Q: The target is methyltransferase N6AMT1 from Chromadorea, with this sequence: MSIPTPQYRLSAIRSHDVYEPSEDTFLLIDAIEKDIKEIRSRNPRIVLEIGCGSGVVSTFVNQALGGNVTSLATDLNPHALDVTLETAKLNDIKIDVVRTDLEQGLENLTGKVDVLLFNPPYVPTDDDPKSNIELTYAGGKTGRSTLDRLLPRVPDLLSDNGVFYLVALHANNIPYLLEHSTRLKASISMELY

The starting minibinder is: MTPREEERRKREERAKNPPEVYQVVLYKDGSYVAFGLVEEGRPLIIKSEPPPEEGVEIEVLSPEESRRFIREHREEVEEKLRRLREV

Folding the sequences together gives this model.
């Protein structure tokens, strides 16, 4: 049975400079759907999305797991948190939101995150971002400036049966991302070309 | 057609013109990852999980080594690449 795309209000997303659901958003959702039977077999309880944006990914994952999980989402942009709460409400699910930088302040989740989701700003850029919309895509010269701050902490966040889904580009150095920690084994789940 | 369906349609159309150059990354346990080398900024999804054993080491094959590996494992590699594009 196909899992529907969450309802979302595009006008609210656009009016608040929140990252609009786009090809990367839908690729991540498709990767989750492809893996959904396997994810369910892990008996996940806690889902964490770093940088929740519109809330579409978190909402999708909550729905795909039958609403039997605690969904947590973080963002630096308070408007993204408001939009995420609206998206959740439109789809009759609950997401707990936290305004913070990446995972900061969530030490109580150490070893407990069963599904970790991150669509970082991955676009290689030469200048520091100057706006909320630039923050959605600006990843520094490597396209990894934000990602590299989270990666060392991912093994500690994940539960023993946890899984991490990351959106990336080839420009982000795929071999590096595949070996980002000796404590994790990585693979490619879906690819656009 | 929804935005998600439109993106799936675009993905299917791109699959008709696969990359000409691939990279292979070998894991010490004998498994591997193969993916197309594309200069354009197209996203992909990386999945990470705790391994059954400690210590994950990789070997990044050169372009020539990757071509040889793919040629020697053609059916298996083609199946893996096909799965990267399907739901």
């Amino acid at each position: 049975m196909s899992i529907p795309t969450p309802q979302y209000r595009l006008s609210a997303i656009r009016s608040h400079d929140v990252y609009e659901p786009s090809e990367d958003t839908f690729l991540l959702i498709d990767a989750i759907e492809k893996d959904i039977k396997e994810i369910r077999s892990r008996n996940p309880r806690i889902v964490l999305e770093i940088g929740c944006g519109s809330g579409v990914v978190s909402t999708f994952v909550n729905q795909a797991l039958g609403g039997n999980v605690t969904s947590l989402a973080t963002d630096l942009n308070p408007h993204a948190l408001d939009v995420t709460l609206e998206t959740a409400k439109l789809n009759d699910i609950k997401i707990d939101v936290v305004r913070t930088d990446l995972e900061q302040g969530l030490e109580n989740l150490t070893g407990k995150v069963d599904v970790l989701l991150f669509n970082p700003p991955y676009v290689p850029t030469d200048d520091d971002p100057k706006s909320n919309i630039e923050l959605t895509y600006a990843g520094g010269k490597t396209g990894r400036s934000t990602l590299d701050r989270l990666l060392p902490r991912v093994p500690d966040l994940l539960s023993d049966n946890g899984v991490f889904y990351l959106v990336a580009l080839h420009a982000n150095n795929i071999p590096y991302l595949l070996e980002h920690s000796t404590r994790l084994k990585a693979s490619i789940s879906m690819e656009l070309y | 057609m929804t935005p998600r369906e439109e993106e799936r349609r675009k993905r299917e159309e791109r699959a008709k013109n696969p990359p000409e150059v691939y990279q292979v990354v070998l894991y010490k346990d004998g498994s591997y990852v193969a993916f197309g080398l594309v200069e354009e900024g197209r996203p992909l999804i990386i999945k990470s999980e705790p391994p059954p054993e400690e210590g994950v080491e990789i070997e990044v094959l050169s372009p020539e080594e990757s071509r040889r590996f793919i040629r020697e494992h053609r059916e298996e590699v083609e199946e893996k690449l096909r799965r990267l594009r399907e739901v």

A: All structures and binding outcomes here are computed predictions, not laboratory measurements.

Q: Is predicted binding preserved when the binder carries Pro3Phe/Pro19Leu?

A: No, it is reduced. In the first helix, Phe3 adds target Ser22 and Glu23 to the proline's contact with Phe26, while loop residue Leu19 still meets target Tyr193. However, binder Arg4, Glu7 and Pro18 lose contacts, which may outweigh the gain. The starting design remains the baseline.

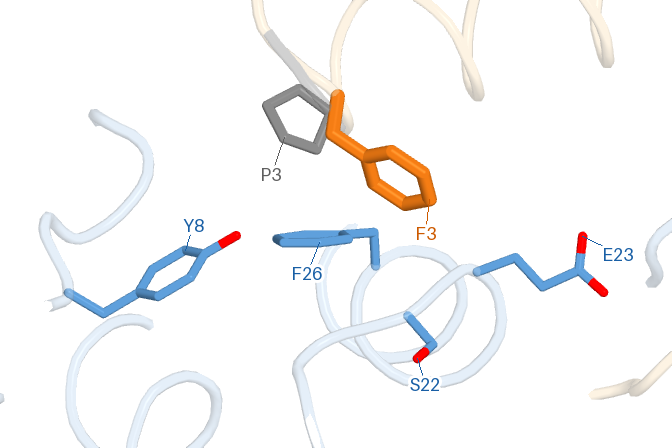
Pro3Phe near target Ser22, Glu23 and Phe26, with the old side chain gray, the new one orange and target residues blue. The close-ups each come from a single predicted structure, whose polar contacts are dashed; the discussion ignores those that don't recur across predictions.

Q: Does Arg4Lys/Arg11Pro/Pro18Met weaken predicted binding?

A: Yes, it is weaker. Binder Arg4 forms salt bridges with target Asp30 and Glu33, and Arg11 with Asp30. Lys4 keeps the charge but finds no lasting partner, while Pro11, a likely helix breaker, and Met18 only graze target Tyr193. The first helix seems to lose much of its grip.

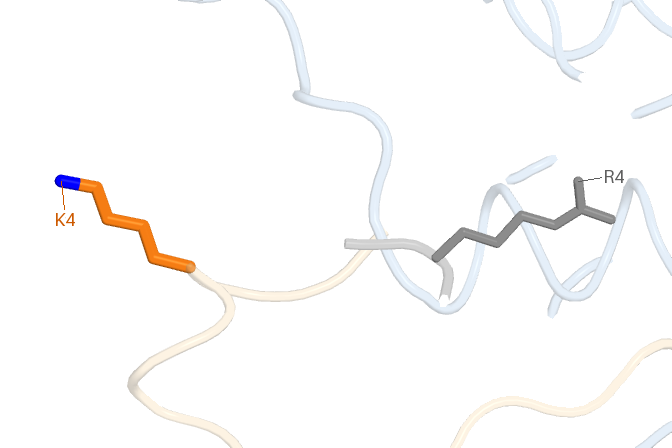
Arg4Lys, with the old binder laid onto the new pose and no target residue close enough to draw.

Q: Claim: Arg42Lys/Leu44Arg/Lys47Leu is predicted to bind better than the baseline. Agree or disagree?

A: Disagree; it does far worse, with no reliable placement on the target. In the baseline, binder Arg42 rests on target Leu192 and Tyr193. Along the third strand, Leu44 sits against target Ala168 and Ile174, and Lys47 pairs with Asp35 and Glu38. Adding charge to a greasy site and removing it from an acidic one could both hurt.

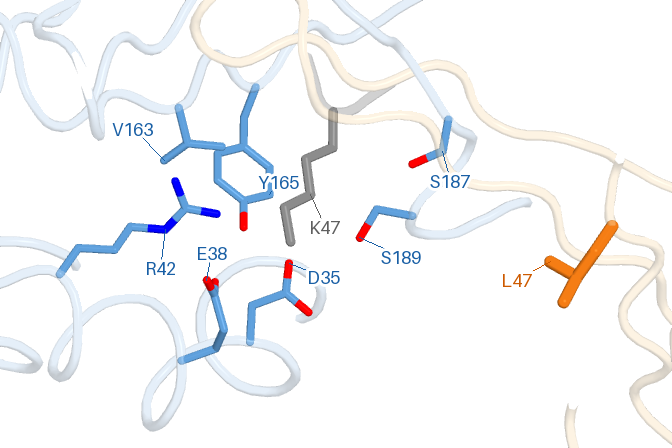
Lys47Leu laid onto the earlier pose, near target Asp35, Glu38, Val163 and Tyr165.

Q: Does modelled binding hold up with Gly55Asp/Arg83Trp/Glu86Asn?

A: Yes, it is essentially preserved. Trp83, in the second helix, keeps the backbone hydrogen bond to target Lys34 and also leans against it. Asn86 settles on target Met190, and loop residue Asp55 has no stable contact. These positions look tolerant, but the baseline stays.

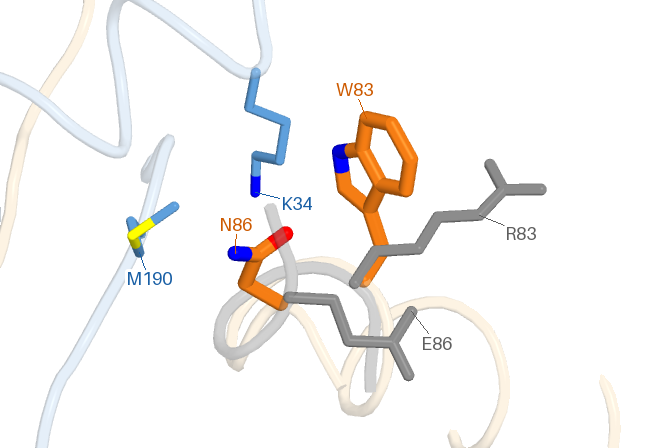
Arg83Trp/Glu86Asn beside target Lys34 and Met190.

Q: Is Pro43Leu/Lys47Leu/Ser48Lys expected to be a weaker binder?

A: Yes, far weaker, and its position becomes uncertain. All three substitutions lie in the third strand. In the baseline, Pro43 nestles among target Glu23, Asp24, Leu27 and Leu192, and Ser48 fits against Phe164, Leu184 and Ala186. Larger residues may crowd these sites, and Leu47 again cannot form salt bridges.

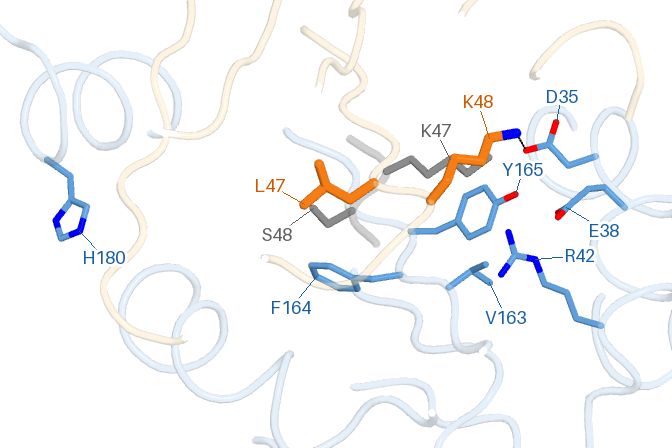
Lys47Leu/Ser48Lys near target Asp35, Glu38, Phe164 and Tyr165.

Q: Claim: Arg11Glu/Arg14Val/Glu49Gln improves predicted binding. Agree?

A: Disagree; it is worse. Glu11 turns a salt bridge with target Asp30 into a meeting of like charges, a plausible cause. Val14 still touches target Tyr193. Gln49, on the third strand, gives up both an attraction to target Arg42 and a repulsion from Glu38, and touches Val163 instead.

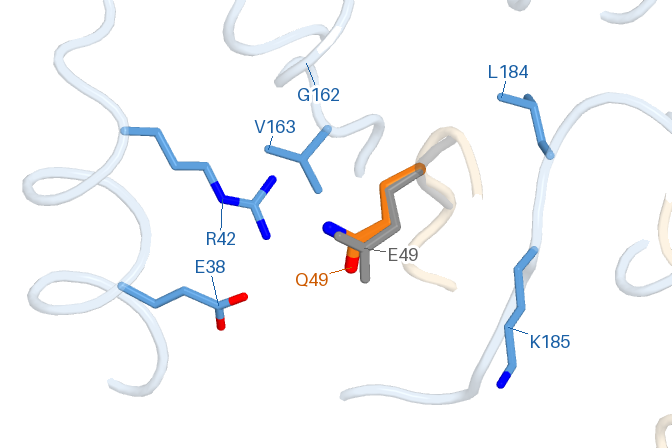
Glu49Gln among target Glu38, Arg42, Val163 and Lys185.

Q: Is predicted binding maintained in Arg4Leu/Arg11Met/Arg85Phe?

A: No, it drops. Leu4 lies against target Thr5, Tyr8 and Phe26, and Met11 against Phe26, Leu27 and Leu192, but neither can pair with the nearby acids. In the second helix, Phe85 loses the arginine's hydrogen bond to target Tyr193. Hydrophobic packing apparently does not make up for these polar interactions.

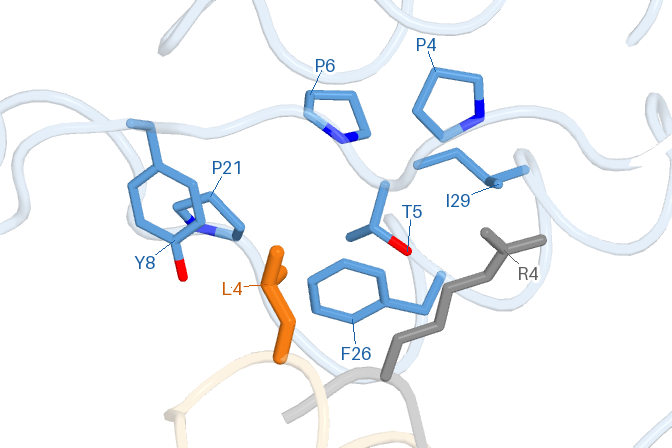
Arg4Leu near target Thr5, Tyr8, Phe26 and Ile29.

Q: Does Glu7Tyr/Leu44Pro/Ser48Lys make this a weaker binder in the predictions?

A: Yes, much weaker, with no trustworthy bound arrangement. In the baseline, binder Glu7 sits by target Glu23 and Phe26, while the backbones of Leu44 and Ser48 bond to target Ala168 and Phe164. Proline lacks an amide hydrogen and suits strands poorly, so Pro44 is a suspect, though the three effects cannot be separated.

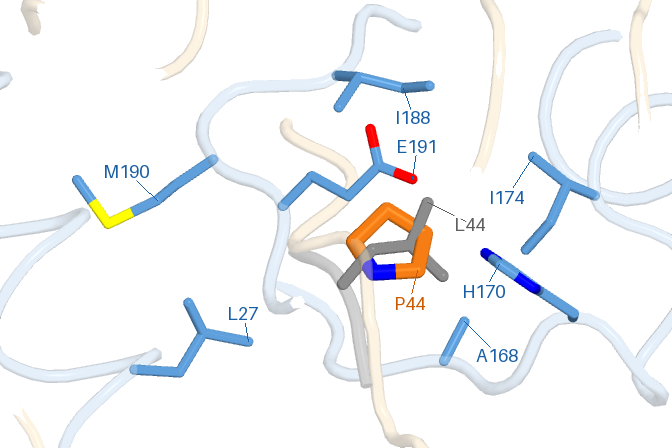
Leu44Pro near target Ala168, His170, Ile174 and Glu191.

Q: Claim: Tyr27Glu/Val38Gln/Val87Glu beats the baseline in modelled binding. Agree?

A: Disagree; it falls behind. Tyr27, on the first strand, lies along target Lys185 and bonds to the Ala186 backbone, whereas Glu27 only brushes Lys185. Replacing the loop valines loses contact with target His170 and Tyr193 at position 38, and Asp30 at 87. Binder Asp29 also loses its salt bridge to Lys185. Together, these losses probably explain the decline.

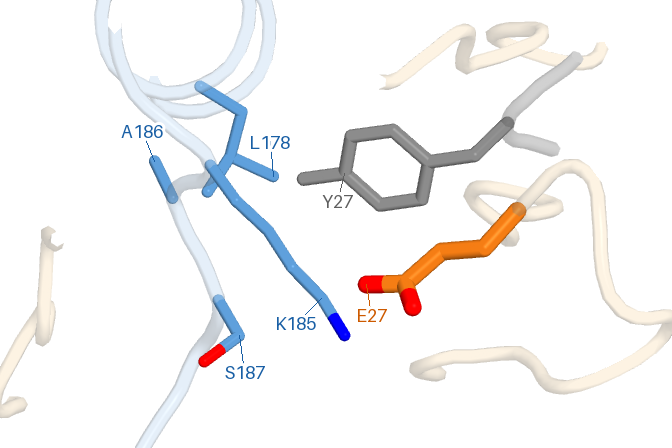
Tyr27Glu near target Lys185 and Ala186.

Q: Is binding predicted to survive Pro19Ala/Val33Thr?

A: Yes, essentially unchanged. Ala19 still reaches target Tyr193. On the second strand, the more polar Thr33 loosens valine's contacts with target Leu178, Ser187 and Ile188, while binder Ile46 picks up Leu178, perhaps compensating. Neither substitution is carried forward.

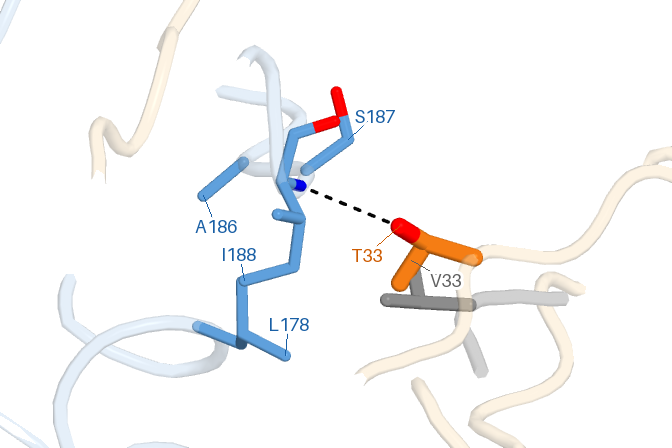
Val33Thr beside target Leu178, Ser187 and Ile188.

Q: Would Glu7Tyr/Ile46Met weaken computed binding?

A: Not weaker; stronger, in fact. Tyr7 removes a negative charge beside target Glu23, extends the packing to Leu27 and Leu192, and hydrogen-bonds to Asp30. On the third strand, Met46 keeps its backbone bond, and its longer, flexible side chain adds target Leu166 and Leu178 to the contact with Leu177. Either could contribute, and this variant becomes the baseline.

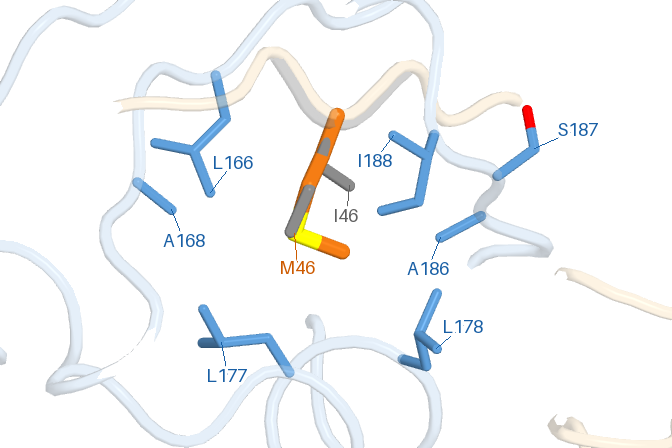
Ile46Met among target Leu166, Leu177 and Leu178.

Q: Claim: Leu44Pro/Lys47Leu/Ser48Lys is predicted to improve on this new baseline. Agree?

A: Disagree; it is far worse, and no dependable complex emerges. In the baseline, these binder residues make backbone bonds to target Ala168, Ser187 and Phe164, respectively. A proline in the strand, lost salt bridges and a bulky residue at 48 could each undermine that pairing.

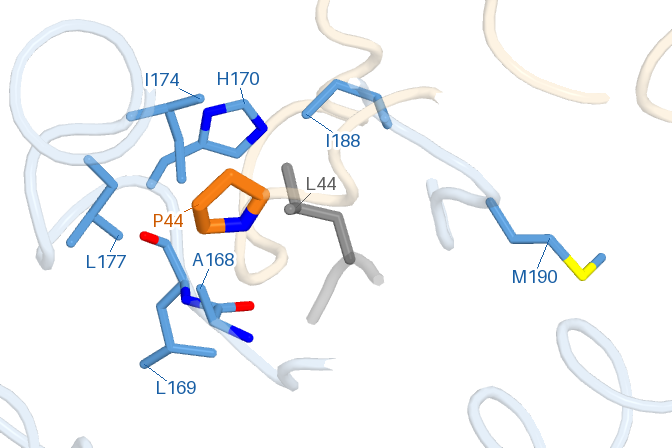
Leu44Pro laid onto the earlier pose, near target Ala168, His170 and Ile174.

Q: Does Ala15Tyr/Leu44Pro/Pro50Glu preserve predicted binding?

A: No, it falls sharply, leaving the binder without a credible position. In the baseline, binder Ala15 only skims target Tyr193, and Pro50 touches Leu158. Every variant so far with Pro44 behaves this way, which points to disrupted strand pairing, although that substitution never appears alone.

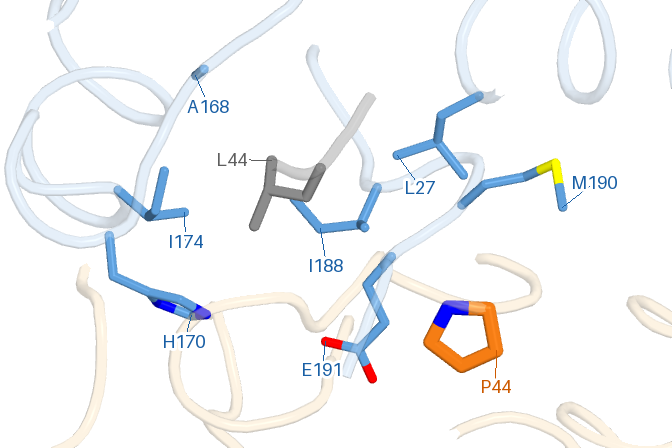
Leu44Pro near target Leu27, Ala168, Ile174 and Ile188.

Q: Is Ala15Tyr/Phe35Arg/Met46Val modelled as a weaker binder?

A: Not weaker, just about equivalent. Tyr15, in the first helix, lies against target Leu192 and Tyr193 and bonds to the Glu191 backbone. Arg35, on the second strand, adds a hydrogen bond to target His170. The shorter Val46, however, loses target Leu177 and Leu178. Gains and losses may cancel, and the baseline stays.

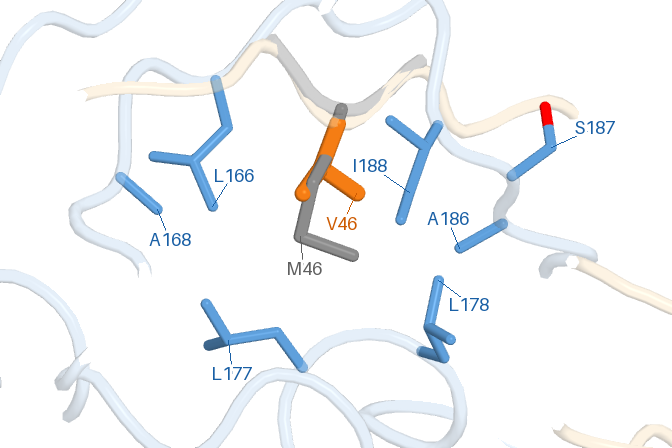
Met46Val near target Leu166, Leu177 and Leu178.

Q: Claim: Ala15Tyr/Pro50Glu/Gly55Pro has better predicted binding than the baseline. Agree?

A: Agree, it is better. Tyr15 again reaches target Glu191, Leu192 and Tyr193, this time with binder Met46 in place. Glu50 leaves target Leu158 and only grazes Gly162 and Leu184, while position 55 stays out of steady contact. The tyrosine is the likeliest contributor, though Pro55 might stiffen its loop. All three substitutions enter the baseline.

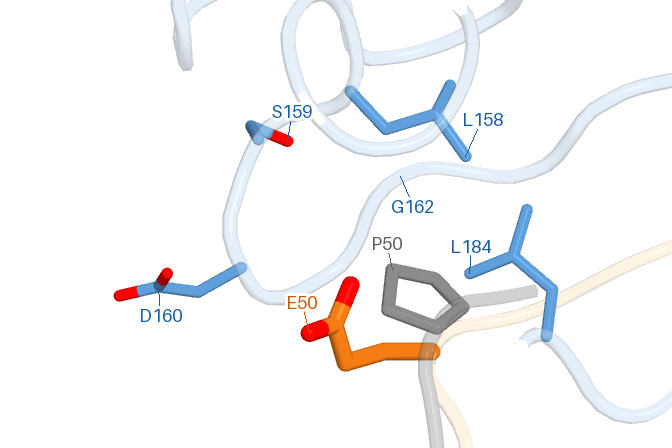
Pro50Glu near target Leu158, Gly162 and Leu184.

Q: Is computed binding preserved with Phe35Arg/Gly36Ala/Glu49Ser?

A: Preserved and improved. Arg35 keeps phenylalanine's packing on target Ile174 and Ile188 while hydrogen-bonding to His170, including its backbone. Ala36 retains the backbone bonds to target His170 and Glu191. Ser49 exchanges its charge interactions for contact with target Val163, but so does Gln49 in a weaker variant, so that alone is no explanation. All three are carried forward.

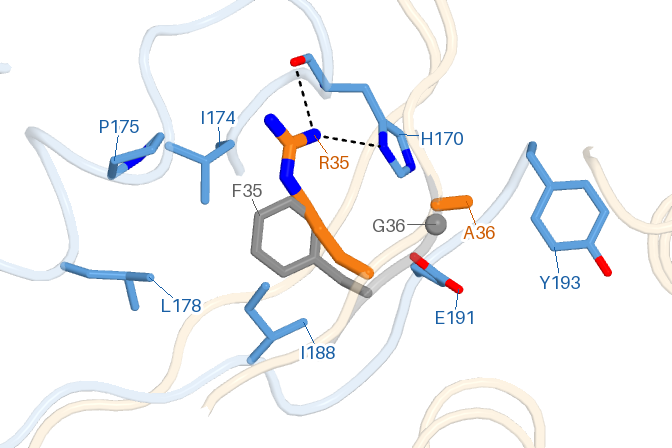
Phe35Arg/Gly36Ala near target His170, Ile174, Ile188 and Glu191.

Q: Does Arg14His/Val25Trp/Pro51Glu lower predicted binding?

A: Yes, by a large margin. His14 loses the salt bridge that Arg14 now makes with target Glu23. On the first strand, Trp25 adds target Ile174, Pro175 and Ile188 to valine's contact with Leu178, but binder Val33 loses Leu178 and Ile188, suggesting crowding. Loop residue Glu51 touches target Arg183. The contacts do not fully explain so large a drop.

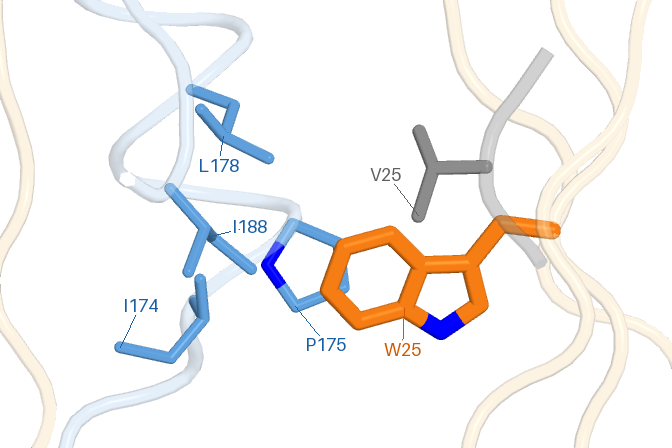
Val25Trp among target Ile174, Pro175, Leu178 and Ile188.

Q: Which design is best overall?

A: The one carrying Glu7Tyr/Ala15Tyr/Phe35Arg/Gly36Ala/Ile46Met/Glu49Ser/Pro50Glu/Gly55Pro. It is predicted to bind far better than the starting design, with a confidently modelled interface.

Its sequence is: MTPREEYRRKREERYKNPPEVYQVVLYKDGSYVARALVEEGRPLIMKSSEPPEEPVEIEVLSPEESRRFIREHREEVEEKLRRLREV

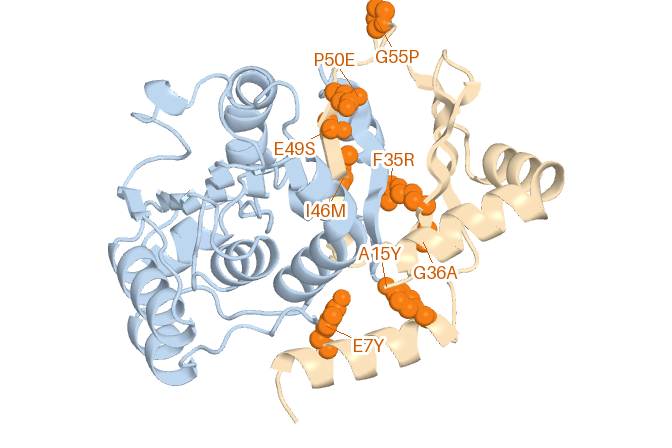
The final complex, with the target pale blue, the binder pale orange and side chains that differ from the start as orange spheres.

Q: What does this target want from a binder?

A: Above all, the predictions favor an intact third strand, whose backbone pairs with target strands on both sides. Its preferred side chains are proline at 43, hydrophobic residues at 44 and 45, a long methionine at 46 reaching the target's leucines, lysine at 47 facing target Asp35 and Glu38, and a small serine at 48.

In the binder's first helix, they favor arginines at 4, 11 and 14 against target Asp30, Glu33 and Glu23, with tyrosines at 7 and 15 that both pack and hydrogen-bond. Elsewhere, they favor binder Val25, Tyr27 and Val38, and Arg35 beside target His170.

They argue against proline or charge at binder position 44, losing the positive charge at 47, bulk at 25 or 48, and acidic or purely hydrophobic replacements for those helix arginines. Since substitutions always come in groups, each single-position preference remains an inference.